Redesigning an antibody Fv against the thioesterase THEM4

We begin with an antibody Fv, a heavy-chain (HC) and a light-chain (LC) variable domain, sitting on a loop-rich patch of the acyl-coenzyme A thioesterase THEM4 from Thermus. All structures and binding outcomes here are computational estimates, and none has been measured.

Target sequence: MARNPFLDWLSPERFVRGEGRAELEVAVREEFLQARGAVHGGILASLLDTAMGSAAGSLGVRVVTADLNVSYLRPAVSHRLYVKAQVIYQGDRLYFVEGSVLDHNGSEVARGKGIFFRVG

Starting design: VH: EVQLVQSGAEVKKPGSSVKVSCKASGGTYDGFVVSWVRQAPGQGLEWMGGINTYYDVTNYAQKFQGRVTITADESTSTAYMELSSLRSEDTAVYYCARNVSLFTGLESWGQGTLVTVSS VL: NFMLTQPHSVSESPGKTVTISCTRSSGNIGSSKVYWYQQRPGSAPTTVIYRNNKRPSGVPDRFSGSIDSSSNSASLTISGLKTEDEADYYCQSYDYSTGSMVFGGGTKLTVL

Modelled complex:
């Protein structure tokens, strides 16, 4: 992949992808926190977008996000987050992808559904 | 300015429990995050755990898992730390301290509570 | 888990500059923020540096914090040393792999 400054800033760990799936982990840095000590919803959305786009891209295509829907299920009060994503439908140009974010206890804190558009 | 005021010193027998309080004053009623740190005589600082009252989440140091219980009463802006099965090695000054999150450093400290465990 | 190692004691004369080191045993010192606490004899700790190099309101600007990636350490520097600076100093960082606060062993500063 070409340089991705935002991805570098997120600093994901154990980032693996293939066969329409992606997984990553991230340490919850102080910069990720909102005023009440949970992870900011924008960070959770960014993690989902990253993992879901990577899952689609693992099928040999270059994609851009066309739509991202995030359901915030419980407060992300965690020192670490675990993200998983999977392509659930592959069309000619549209890739339908799901994602999930878990806290350090294994509880799901956010869930994503998205549509990624093939551009190359 | 948020100030933390702790309960007074205690003397306990081995095998008993102690519950230390930490009251926040001058702050808001929309919740708080409190961590507990102890210091044995002549020793350094040792983290025990903490509570985020906004989301009712606790985090415990592995060493104290099973012996420490951290709770809070939001209506009185008071946090509590209870340590059970006390041993002489638990003789220490117990501090509460506030921070933004359970997973960040500490910004303001209570005055400390001496707990002495002796037979 | 990692450890934070501090010198056991340091001494310096009033008006001089002292630096207290805090070396991380494994992983990168820059992967989490470092805090510094001052504890005068008989008193509770107070925070003198937060988030590597920032001072809380009321802490004199002669206190400064820094990070050195090459030695994997943090430093607290106190210039213009005063007798009231005589205290124990603790560094603290956070271990994101275990969800734990990690304190250094503490440094006794003597001002002679």
């Amino acid at each position: 992949m070409a340089r991705n400054p935002f991805l570098d800033w997120l600093s994901p760990e154990r980032f693996v992808r293939g066969e329409g799936r992606a997984e990553l982990e991230v340490a919850v840095r102080e910069e990720f926190l909102q005023a009440r000590g949970a992870v900011h919803g924008g960070i959770l959305a960014s993690l989902l977008d990253t993992a879901m786009g990577s899952a689609a891209g693992s099928l040999g295509v270059r994609v851009v996000t066309a739509d991202l829907n995030v359901s915030y299920l419980r407060p992300a009060v965690s020192h670490r987050l675990y993200v998983k994503a999977q392509v659930i439908y592959q069309g000619d140009r549209l890739y339908f992808v799901e994602g999930s974010v878990l806290d350090h206890n294994g509880s799901e804190v956010a869930r994503g559904k998205g549509i990624f558009f093939r551009v190359g | 300015e948020v100030q933390l005021v702790q309960s007074g010193a205690e003397v306990k027998k081995p095998g008993s429990s102690v519950k230390v309080s930490c009251k926040a004053s001058g702050g808001t009623y929309d919740g708080f995050v409190v961590s507990w740190v102890r210091q044995a005589p002549g020793q350094g600082l040792e983290w025990m755990g903490g509570i985020n009252t906004y989301y009712d989440v606790t985090n415990y140091a592995q060493k104290f898992q099973g012996r420490v219980t951290i709770t809070a009463d939001e209506s009185t802006s008071t946090a509590y730390m209870e340590l059970s099965s006390l041993r002489s090695e638990d003789t220490a000054v117990y501090y509460c301290a506030r921070n933004v999150s359970l997973f960040t450093g500490l910004e303001s400290w209570g005055q400390g509570t001496l707990v002495t465990v002796s037979s | 888990n990692f450890m934070l190692t501090q010198p056991h004691s340091v001494s310096e004369s009033p008006g001089k500059t002292v630096t207290i080191s805090c070396t991380r045993s494994s992983g990168n010192i820059g992967s989490s923020k470092v805090y510094w606490y001052q504890q005068r004899p008989g008193s509770a700790p107070t925070t003198v540096i937060y988030r590597n190099n920032k001072r809380p309101s009321g802490v004199p600007d002669r206190f400064s914090g820094s990070i050195d990636s090459s030695s994997n350490s943090a430093s607290l520097t106190i210039s213009g040393l005063k007798t009231e600076d005589e205290a124990d100093y603790y560094c603290q960082s956070y271990d994101y792999s275990t969800g734990s606060m990690v304190f250094g062993g503490g440094t006794k500063l003597t001002v002679l």

Numbering runs sequentially along each chain rather than by an antibody scheme. In CDR-H2, HC Y55 hydrogen-bonds to target Q34 and nestles among R36, A38, P75 and V77. HC N52 bonds to the backbone of target R36, HC Y54 lies against that arginine, and HC V57 meets target V77. In CDR-H3, HC S101 bonds to the backbone of target G37, HC F103 covers target V77, S78 and H79, and HC T104 touches target E30. LC K33, Y35 and R51 gather around the acidic target pair E30 and E31, while LC Y96 reaches target A27, V28 and H79. Each mutant is compared with the parent, meaning the best design so far.

Gain, loss or no change from HC V100P with LC Y94F?

Result: essentially no predicted change, so the parent stays. HC V100 only grazes target A35, R36 and G37, and proline grazes just G37. LC F94, lacking tyrosine's hydroxyl, rests more fully against target H79. Both original residues are peripheral, which may explain the tolerance.

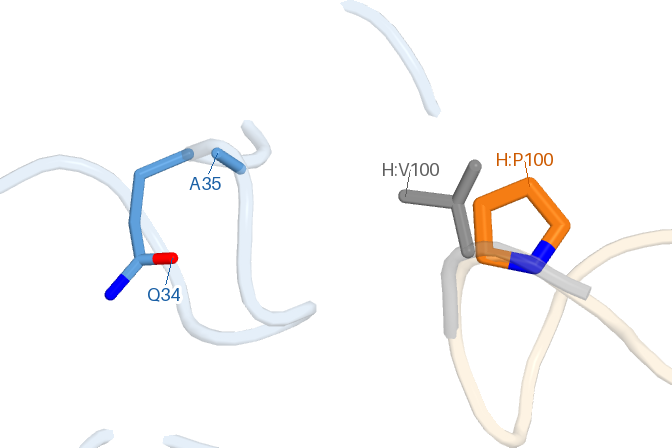
HC V100P beside target Q34 and A35, with the old side chain gray, the new one orange and target residues blue. In every panel, a dashed line is a polar contact in that particular model; the text counts only contacts that most of the models share.

How should the mutant with LC R51T and LC Y94G rank against the parent?

Result: far below it in predicted binding. LC R51 forms a salt bridge with target E30, which a short, neutral threonine cannot replace, and glycine removes the ring near target H79. The mutant cannot be placed reliably on the target, so these are only plausible causes.

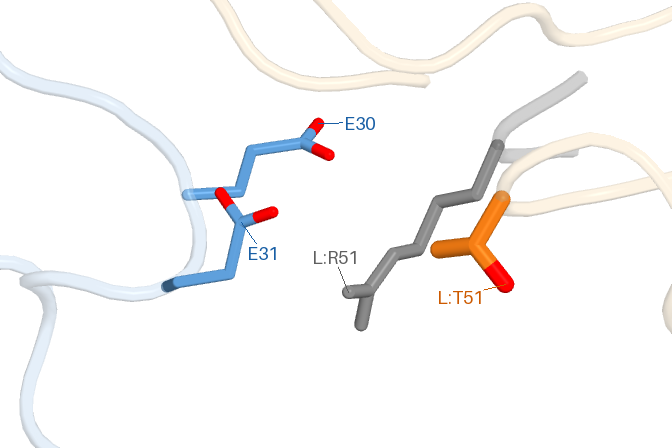
LC R51T with target E30 and E31.

Which label fits LC Y35K with LC G99S: gain, loss or neutral?

Result: a large predicted loss. In the parent, LC Y35 lies against target E30 and hydrogen-bonds to it, while LC G99 skims target H79. No dependable arrangement emerges for the mutant. Lysine complements glutamate's charge but may lack the ring's fit, or the serine may disturb its loop.

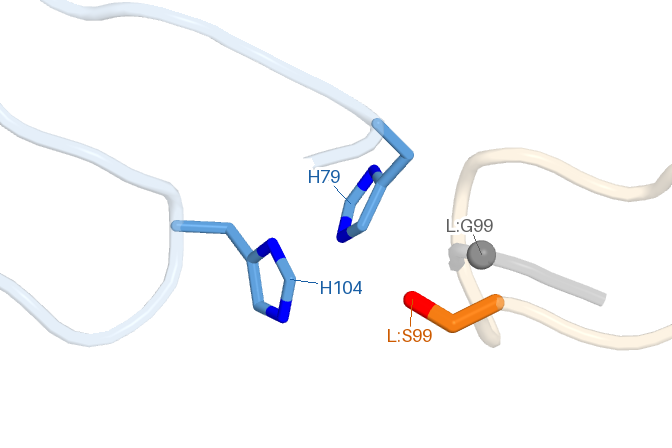
LC G99S with target H79 and H104.

Is HC Y55L with HC V100H worth pursuing?

Result: no, it is predicted to bind far worse, and its position on the target is uncertain. Leucine cannot supply tyrosine's hydrogen bond to target Q34 and probably fills the space by P75 and V77 less well. Histidine also adds bulk where valine just brushes target A35 to G37, so either substitution could contribute.

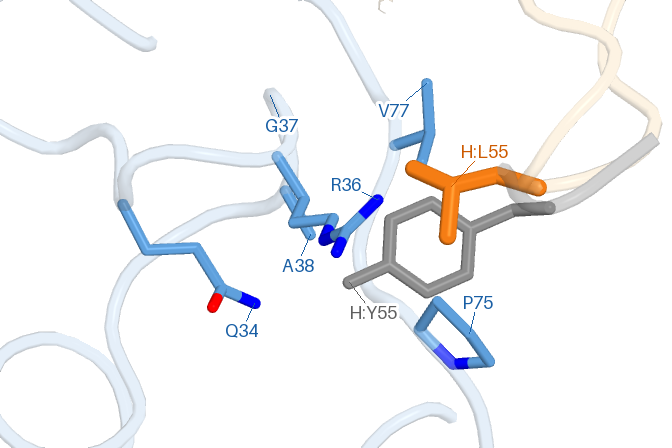
HC Y55L among target Q34, R36, G37, A38, P75 and V77.

True or false: HC N52K with HC Y54Q strengthens binding?

Result: false; predicted binding is much weaker. Both original residues hold target R36, the asparagine through its backbone and the tyrosine by lying against it. The new contacts cannot be modelled with confidence, but removing a ring while bringing positive charge toward an arginine is plausibly unfavourable.

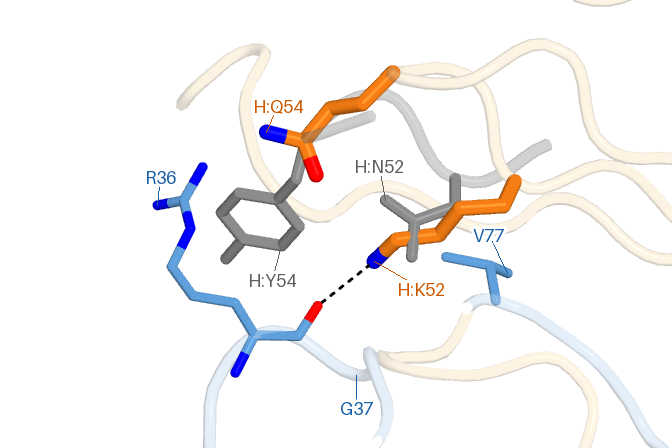
HC N52K and Y54Q with target R36, G37 and V77.

How does LC Y96S affect the favourability of binding?

Result: it is predicted to go up, and this mutant becomes the parent. Serine gives up the ring's contacts with target A27 and V28 but keeps the backbone hydrogen bond to H79. Lost contacts alone do not explain a gain; perhaps the large ring crowds this edge of the interface.

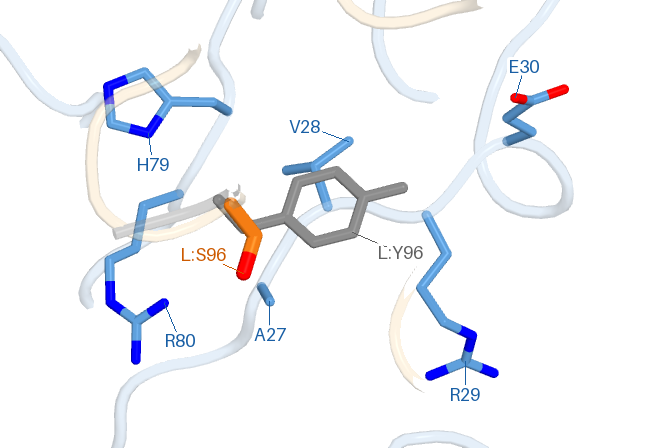
LC Y96S with target A27 to E30, H79 and R80.

Gain, loss or no change from HC V100P with HC F103R?

Result: a predicted loss. Phenylalanine covers target V77, S78 and H79, whereas arginine turns toward V28 and L33. Proline makes no lasting contact where valine made faint ones, and LC Y35 stops resting against target E30. Since V100P appeared in a neutral mutant, F103R is the likelier cause, though it is not isolated.

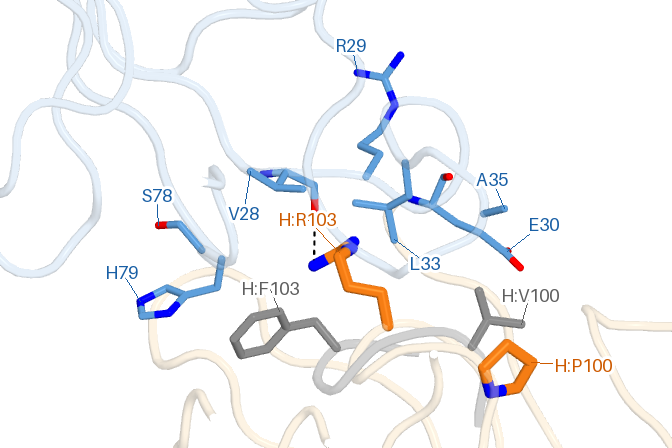
HC F103R and V100P with target V28, E30, L33, A35, S78 and H79.

Where should HC L102S with HC T104R rank against the parent?

Result: above it in predicted binding, and both substitutions carry forward. Leucine had no consistent partner, but serine sits against target G37 and hydrogen-bonds to its backbone. Arginine keeps threonine's contact with target E30, reaches L33 and bonds to the backbone of V28. HC S101 also meets target E30, while HC F103 leaves target V77, S78 and H79. The new backbone bonds may outweigh that lost packing.

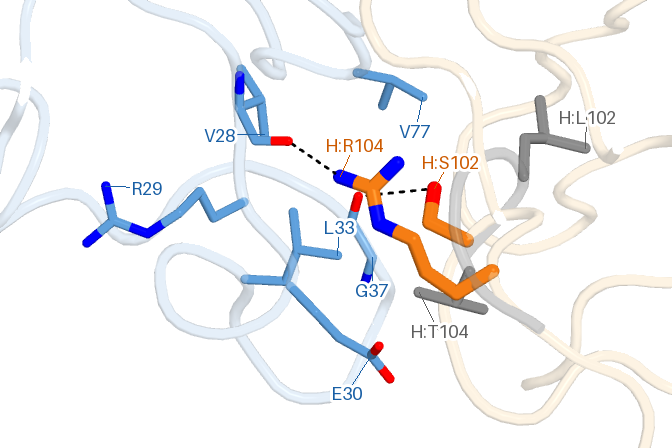
HC T104R and L102S with target V28, R29, E30, L33, G37 and V77.

Would you label HC Y54R with LC S96K a gain, a loss or neutral?

Result: a large computed loss, with no trustworthy model of the complex. HC Y54 leans on target R36, and LC S96 by now only brushes target A27, H79 and R80. Each substitution puts a long, positive side chain near a target arginine, suggesting repulsion or crowding.

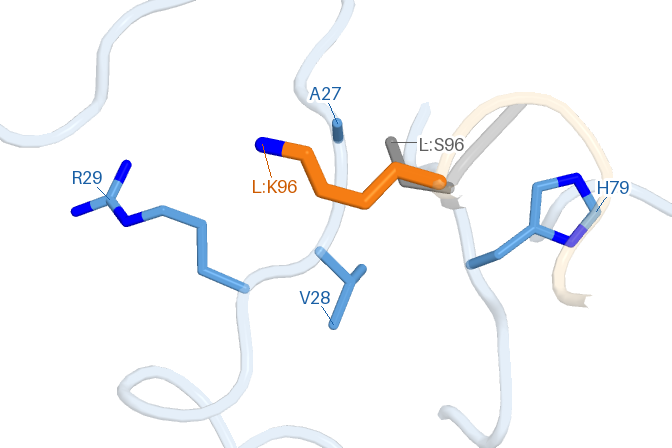
LC S96K with target A27, V28, R29 and H79.

Is the mutant with HC Y54E and LC R51Y worth pursuing?

Result: no, it is expected to bind worse. Glutamate keeps tyrosine's contact with target R36 and adds a salt bridge. However, LC Y51 scarcely reaches target E30, forfeiting arginine's salt bridge. HC S101 also loses its packing there, although LC K33 gains a backbone hydrogen bond. The new charge pair apparently fails to repay what is lost.

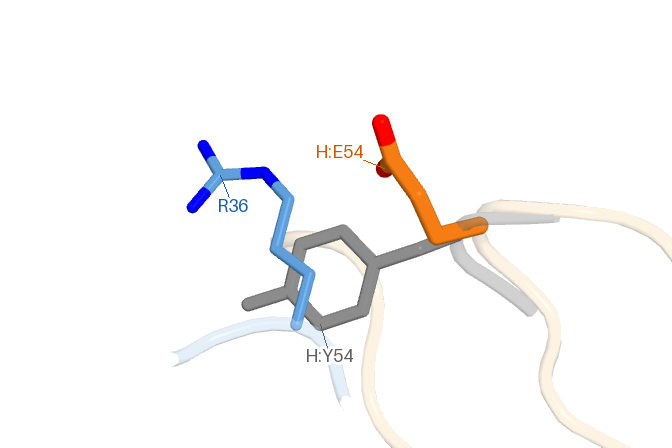
HC Y54E with target R36.

True or false: HC S102V with LC Y94F strengthens binding?

Result: false; modelled binding weakens. Valine still touches target G37 but has no hydroxyl for the hydrogen bond, while phenylalanine meets target H79 as tyrosine did. Packing is also lost between HC R104 and target L33, and from HC S101 and LC R51 to target E30. The missing serine hydroxyl is the likelier cause.

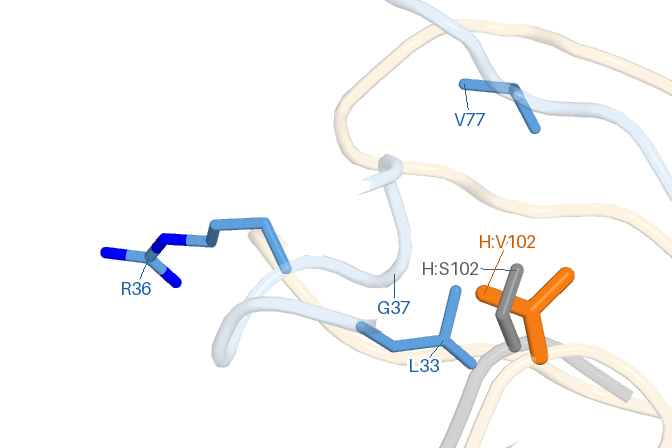
HC S102V with target L33, R36, G37 and V77.

What happens to the favourability of binding with HC R104T and LC S96Y?

Result: it is predicted to fall sharply. Both substitutions restore starting residues. Tyrosine lies against target A27, V28 and H79 and regains the backbone bond to H79, and HC F103 recovers its original contacts. Threonine keeps target E30 but loses L33 and the V28 backbone bond, while HC S101 and LC R51 loosen against target E30. Restored aromatic packing does not appear to compensate.

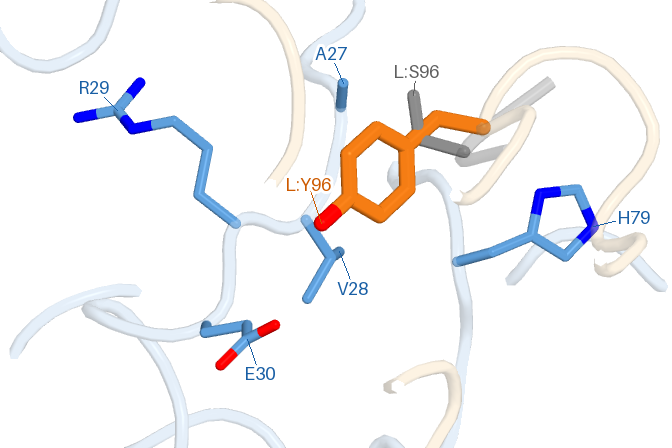
LC S96Y with target A27 to E30 and H79.

Gain, loss or no change from LC Y94F with LC S97Y?

Result: a predicted gain, giving a new parent. LC S97 hardly reached target H79, but tyrosine makes a backbone hydrogen bond with it, bonds to E13 and lies along R80. LC F94 keeps the contact with target H79. HC R104 slips off target L33, and HC S101 and LC R51 lose packing against target E30. The added contacts point to S97Y, though no mutant tests it alone.

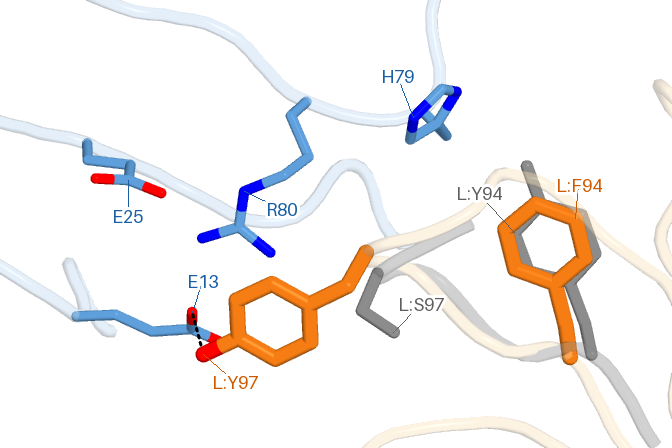
LC S97Y and Y94F with target E13, E25, H79 and R80.

How should HC N52R with LC R51Q rank against the parent?

Result: far below it in predicted binding. HC R52 trades the bond to target R36's backbone for one to G37's and touches V77. Meanwhile HC Y54 loses a hydrogen bond to target R36, and HC S102 loses packing against target G37. LC Q51 hydrogen-bonds to target E30 but cannot form a salt bridge. Both the added bulk and the lost charge may matter.

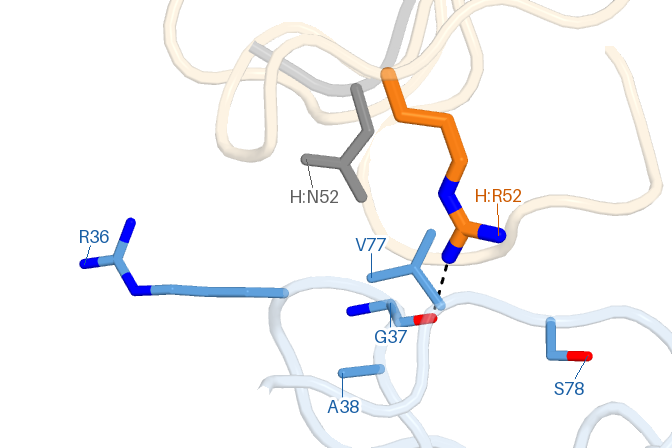
HC N52R with target R36, G37, A38, V77 and S78.

The best design overall carries HC L102S and T104R with LC Y94F, Y96S and S97Y. Its interface is confidently modelled, and it is predicted to bind far better than the start.

Final design: VH: EVQLVQSGAEVKKPGSSVKVSCKASGGTYDGFVVSWVRQAPGQGLEWMGGINTYYDVTNYAQKFQGRVTITADESTSTAYMELSSLRSEDTAVYYCARNVSSFRGLESWGQGTLVTVSS VL: NFMLTQPHSVSESPGKTVTISCTRSSGNIGSSKVYWYQQRPGSAPTTVIYRNNKRPSGVPDRFSGSIDSSSNSASLTISGLKTEDEADYYCQSFDSYTGSMVFGGGTKLTVL

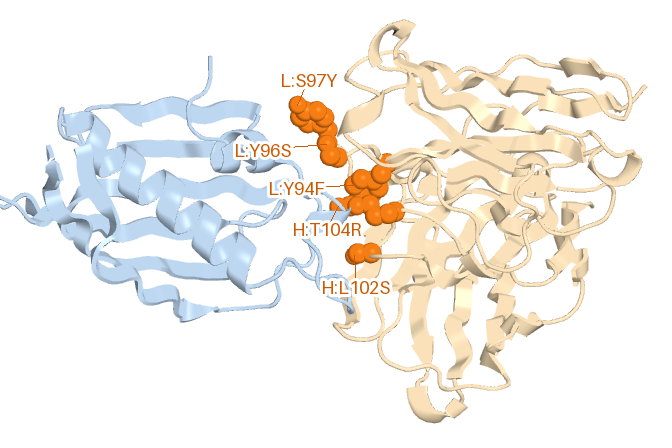
The final complex, with the target pale blue, the binder pale orange and side chains that differ from the start as orange spheres.

What, then, does this target want? Around target E30 and E31, the predictions favour positive charge at LC K33 and R51, with a hydrogen-bonding ring at LC Y35. Along target Q34 to A38, they favour compact, polar HC N52 and aromatic HC Y54 and Y55. Exposed target backbone suits hydrogen-bond donors: small HC S102 for target G37, and long HC R104 for target V28. Near target H79, R80 and E13, they favour a small residue at LC 96 between rings at LC 94 and 97.

The predictions argue against surrendering the salt bridge to target E30, adding positive charge beside target R36, or putting bulk at LC 96. Most of these lessons come from paired substitutions, so each position's share remains an inference.